# Side-chain preferences at the surface of a Nocardiaceae carrier domain

The target was a carrier domain-containing protein from Nocardiaceae, and the sequence used may represent one domain of it. The site centred on a helix with small and hydrophobic residues at one end and acidic residues toward the other, together with neighbouring loops and helices. The starting design was a 67-residue minibinder that presented strands, a helix and a loop to this surface.

Target sequence: MSNDRGVIAETITSILSQRPTGAALLMPGAKLSAELGFSSLEFAELSAQLEDVFGHDPYSAGQFPDTVDGIAEYYEQVSAPGASR

Starting binder sequence: SIEIRRIYIPAEIGGNPLPPESDQRATERRLNRRKGSPNVRISISLREEDGEPFYLIEIRRRRRRHQ

All structures were modelled, so every effect on binding described here is a prediction and not a measurement. Each design was built from, and compared with, the best design up to that point, called the template. Mutations always refer to the binder.

## The strands and the edge of the binder helix

The first design carried Y55F on the third strand, where the tyrosine had no consistent target partner. With this mutation, predicted binding improved, and the design became the template. F55 rested against target S40. Removing the hydroxyl probably let the ring settle there without the cost of shielding a polar group from water.

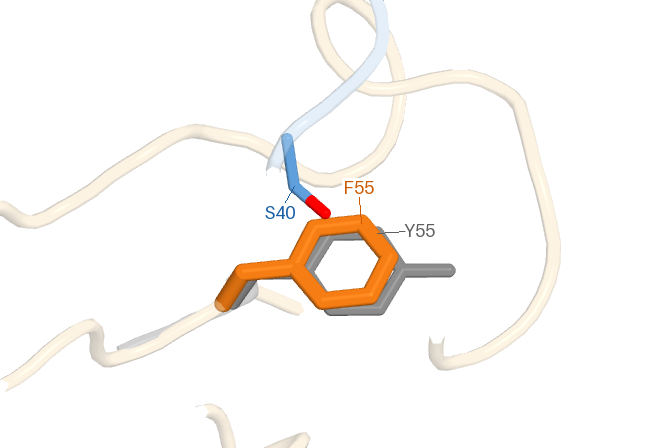
Y55F beside target S40, with the old side chain in gray, the new one in orange and target residues in blue. Here and below, any dashes link polar atoms that lie close in one sampled model; the text counts only contacts that most of the models share.

The next design combined Y8W, R34L and I44Q. Y8 had grazed target F64, R34 had a hydrogen bond to target Q49 and a salt bridge to D52, and I44 lay against target L41. In terms of predicted binding, the design was inferior to the template. The binder shifted, with W8 and L34 making only glancing contacts, although Q44 hydrogen-bonded to target S40. Losing the arginine's polar bonds may have contributed, but its effect was not isolated.

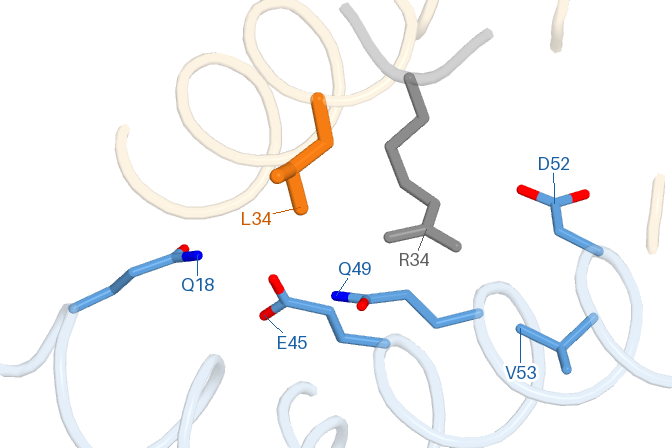
R34L with target Q18, E45, Q49, D52 and V53.

R5T, N16R and I57V followed. R5 had hydrogen-bonded to target S47 and S60 and paired with D57, N16 had brushed target S39, and I57 had contacted target S40 and A44. This variant was predicted to bind better and became the template. T5 retained contact with target S60 and V57 with A44, while R16 found no stable partner. Binder I13 gained a backbone hydrogen bond to target S33. The shorter side chains may have eased the fit, though no single mutation could be credited.

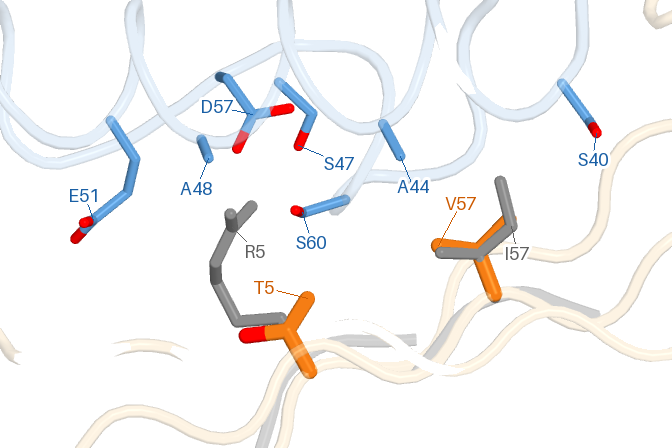
R5T and I57V with target S40, A44, S47, E51, D57 and S60.

I9D replaced a first-strand isoleucine that touched target S40 and F64. After this mutation, the binder was expected to hold the target more loosely. D9 hydrogen-bonded to target S40, but binder I13 lost its bond to target S33 and its contact with F43. The new bonding apparently did not repay the cost of placing a charge beside aromatic rings.

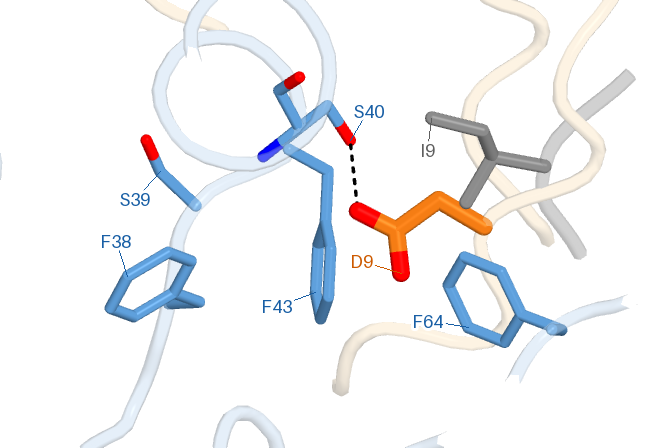
I9D with target F38, S39, S40, F43 and F64.

Another design joined Y8W, S37L and I42V. Y8 lightly touched target F64, S37 hydrogen-bonded to target D52, and I42 sat against target A44. The variant was a far worse predicted binder than the template. No reliable bound arrangement emerged, so contacts could not explain the result.

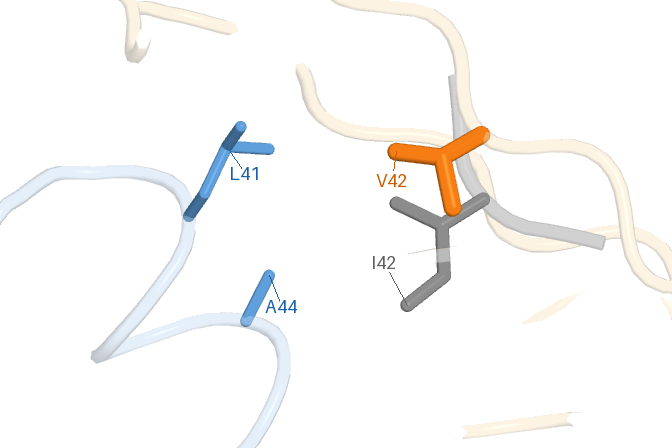
I42V with target L41 and A44.

I9V, V57I and R61N altered residues that met, respectively, target S40 and F64, target A44, and target E51 through a salt bridge. With these mutations, predicted binding weakened sharply. V9 kept F64 but lost S40, I57 regained S40, and N61 had no lasting contact. Reduced coverage at position 9 and the missing charge pair were both plausible causes.

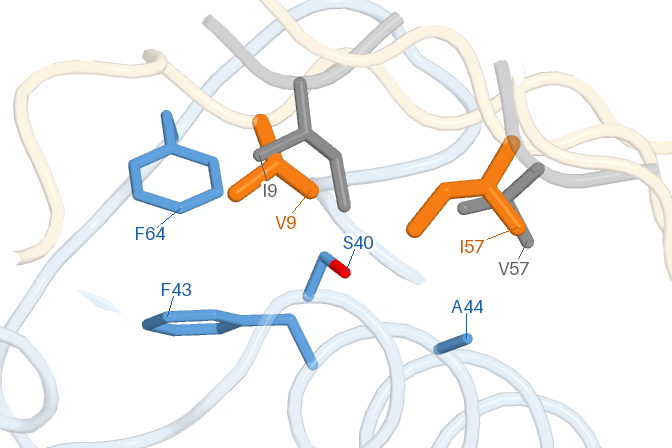
I9V and V57I with target S40, F43, A44 and F64.

I7N, I9M and R61M changed the same region. I7 had lain against target Y59 and F64, I9 against S40 and F64, and R61 had paired with E51. The combination made the binder far inferior in predicted binding. The complex could not be modelled with confidence, leaving it uncertain whether the loss of the branched hydrophobic residues or of the salt bridge was responsible.

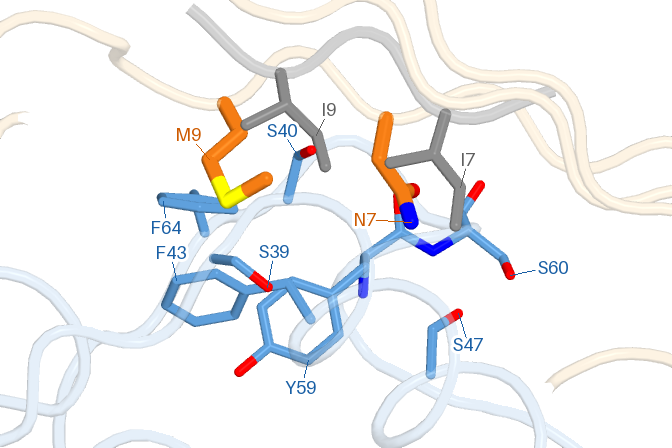
I7N and I9M with target S40, F43, S47, Y59, S60 and F64.

I9K placed a positive charge where isoleucine met target S40 and F64. This variant was predicted to bind much worse. K9 hydrogen-bonded to the backbone of target F38 and touched S40 and F43, but no longer F64. Binder I13 again lost target S33 and F43. Since both charges were unfavourable, the position seemed to require a nonpolar side chain.

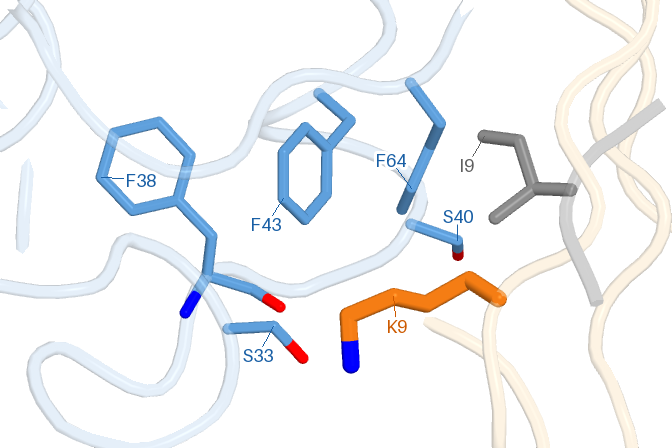
I9K with target S33, F38, S40, F43 and F64.

## The binder helix and adjoining contacts

D23E, T27V and K35L all lay on the binder helix. D23 had skimmed target L41, T27 had contacted L41 and E45, and K35 had no persistent partner. After these mutations, the binder was expected to hold the target more tightly, and the design became the template.

The binder moved to a new position. E23 hydrogen-bonded to target S39 and lay against L41, despite the like charge of E42 nearby. V27 retained target E45, L35 met Q49 and D52, and binder I7 now reached target S47 and A48. Added contact at both ends of the helix probably helped, although the individual contributions were not separated.

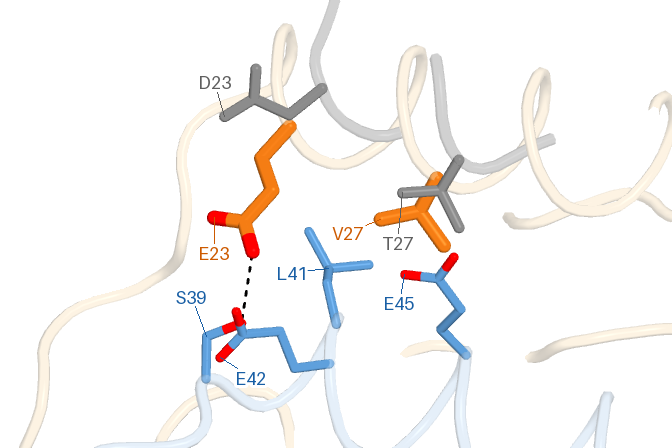
T27V and D23E with target S39, L41, E42 and E45.

I7A, P19G and R34F came next. I7 covered target S47, A48 and S60, P19 touched target L41, and R34 now hydrogen-bonded to target S14. The variant was a much worse predicted binder than the template. A7 contacted target Y59 and S60, while G19 and F34 engaged nothing consistently. Binder E23 also lost target S39, and I44 lost L41. Smaller side chains and a more flexible loop may together have loosened the interface.

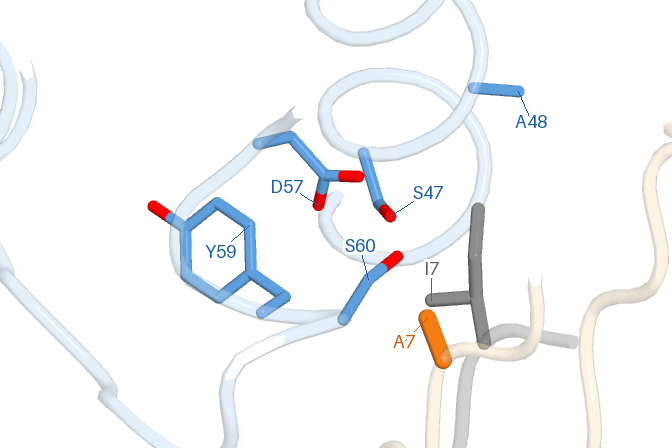
I7A with target S47, A48, D57, Y59 and S60.

I59W enlarged a third-strand residue resting on target A48 and E51. With this mutation, predicted binding weakened. W59 lay against target E51 and D52, and both it and binder I7 were out of contact with A48. The indole was probably too bulky to fit closely over the small alanine.

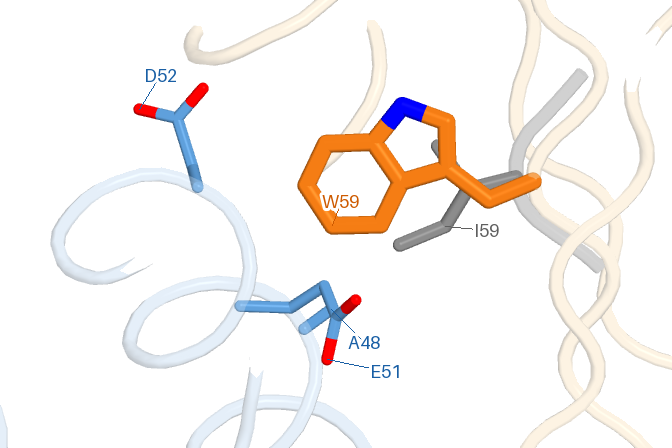
I59W with target A48, E51 and D52.

The following design carried I9L, E23V and F55S. I9 now contacted target S40, F43, A44 and F64, E23 was bonded to target S39, and F55 lay on target S40 and L41. In predicted binding, it was far inferior to the template. L9 lost A44, V23 lost the hydrogen bond, and S55 only grazed S40. The combined loss of contact around the start of the target helix offered a likely explanation.

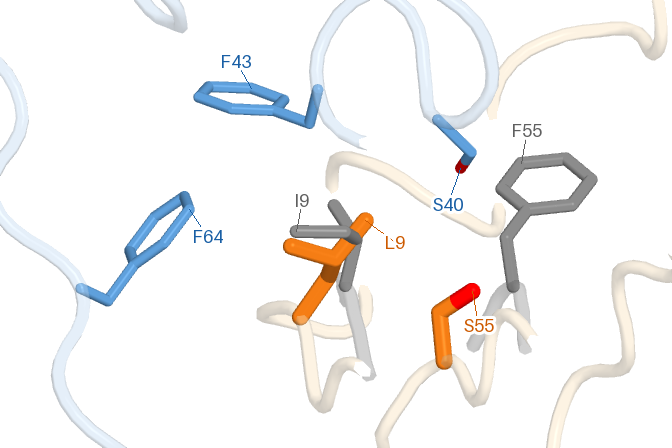
I9L and F55S with target S40, F43 and F64, the old binder overlaid on the new pose.

## The binder loop and the acidic end of the target helix

R16S, P19T and L35F were made together. In the template, R16 now hydrogen-bonded to target S33 and the backbone of F38, P19 touched target L41, and L35 met target Q49 and D52. This variant was predicted to bind much worse. S16 had no steady partner, T19 kept L41, and F35 retained only D52. Serine was probably too short to replace the arginine's bonds, although the other mutations may also have contributed.

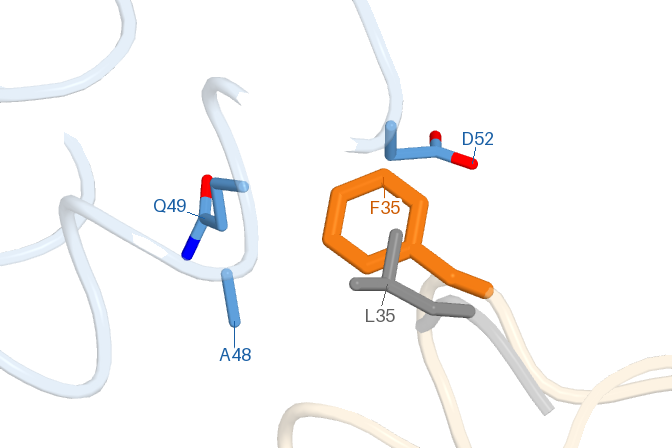
L35F with target A48, Q49 and D52.

L35Y alone replaced the leucine lying against target Q49 and D52. After this mutation, the binder was expected to hold the target more loosely. Y35 kept both partners, but binder I7 lost target A48. The contacts gave no clear explanation, though the larger ring may have slightly displaced the binder.

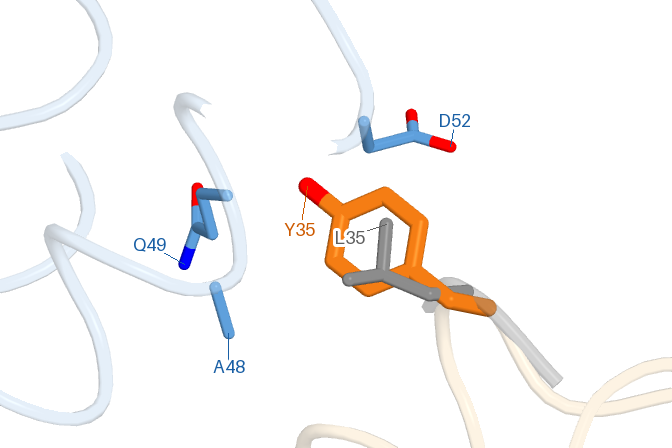
L35Y with target A48, Q49 and D52.

Another design combined R6Y, A11G and L35F. R6 brushed target S60, the A11 backbone hydrogen-bonded to target S40, and L35 contacted target Q49 and D52. The variant was a worse predicted binder than the template. Y6 and G11 preserved the earlier contacts, whereas F35 lost Q49. A poorly fitting ring would agree with the tyrosine result, but added flexibility from glycine could not be excluded.

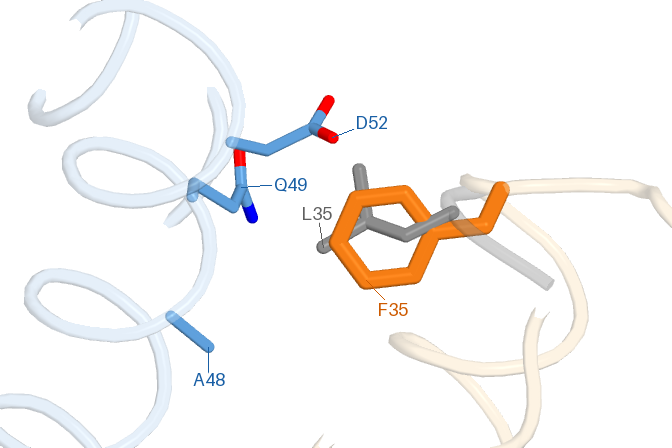
L35F with target A48, Q49 and D52, in the design that also carried R6Y and A11G.

R30A, L35F and R61F were then combined. R30 touched target Q18 and formed a salt bridge with E45, L35 met target Q49 and D52, and R61 only skimmed D52. With these mutations, predicted binding fell steeply. A30 hardly reached its former partners and F61 had none, although F35 contacted target A48, Q49 and D52. Removing the salt bridge and two positive charges facing an acidic surface probably outweighed the ring's extra contact.

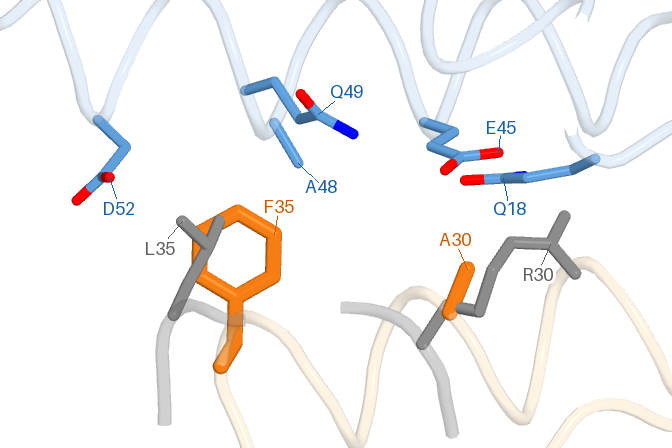
L35F and R30A with target Q18, E45, A48, Q49 and D52.

G14D added a side chain to a loop residue that grazed target S33. In predicted binding, the design was on par with the template, which was retained. D14 hydrogen-bonded to S33, while binder I7 lost target S60 and I44 lost target L41. The gain and losses may have cancelled.

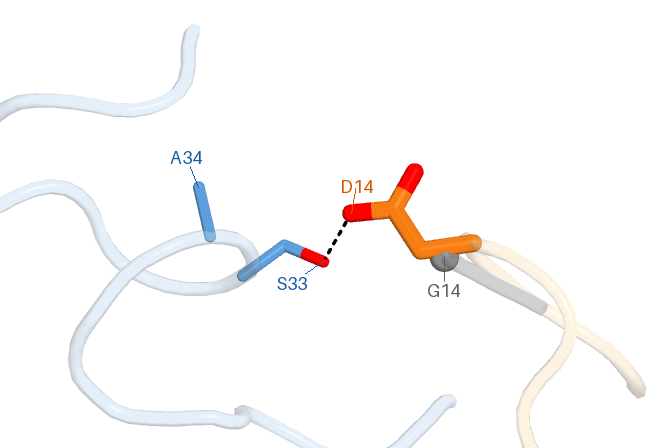
G14D with target S33 and A34.

## The interface as a whole

The best design carried R5T, N16R, D23E, T27V, K35L, Y55F and I57V. It was predicted to bind far better than the starting design, and its interface was modelled with confidence.

Final binder sequence: SIEITRIYIPAEIGGRPLPPESEQRAVERRLNRRLGSPNVRISISLREEDGEPFFLVEIRRRRRRHQ

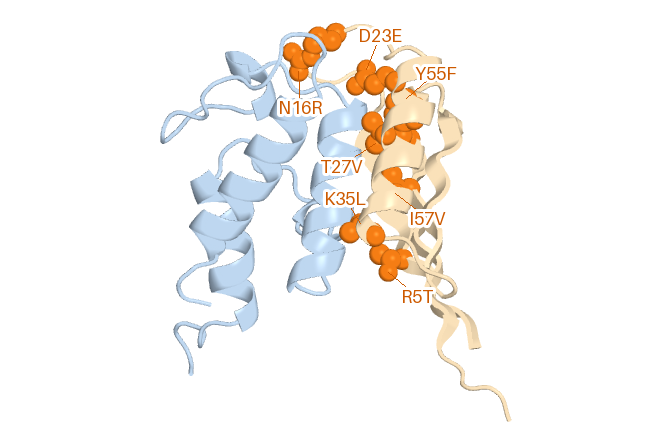
The final complex, with the target in pale blue, the binder in pale orange and side chains that differ from the start as orange spheres.

The predictions favoured a hydrophobic centre fitted closely to the target helix. Binder I9 covered target S40, F43, A44 and F64, supported by P10 and I13. Binder I7 and I59 flanked target A48, while binder P19, I44 and F55 surrounded target L41. Single mutations supported isoleucine over charged residues at position 9, isoleucine over tryptophan at 59, phenylalanine over tyrosine at 55, and leucine over tyrosine at 35.

Around this centre, the favoured design used long polar side chains: binder R16 to target S33 and F38, E23 to target S39, R30 to target E45, and R34 to target S14. Evidence for these came only from combined mutations. The predictions argued against charge at position 9, aromatic bulk at 35 and 59, and combinations that trimmed the hydrophobic centre or removed these polar contacts. An extra hydrogen bond, as at positions 9 and 14, was not by itself enough to improve predicted binding.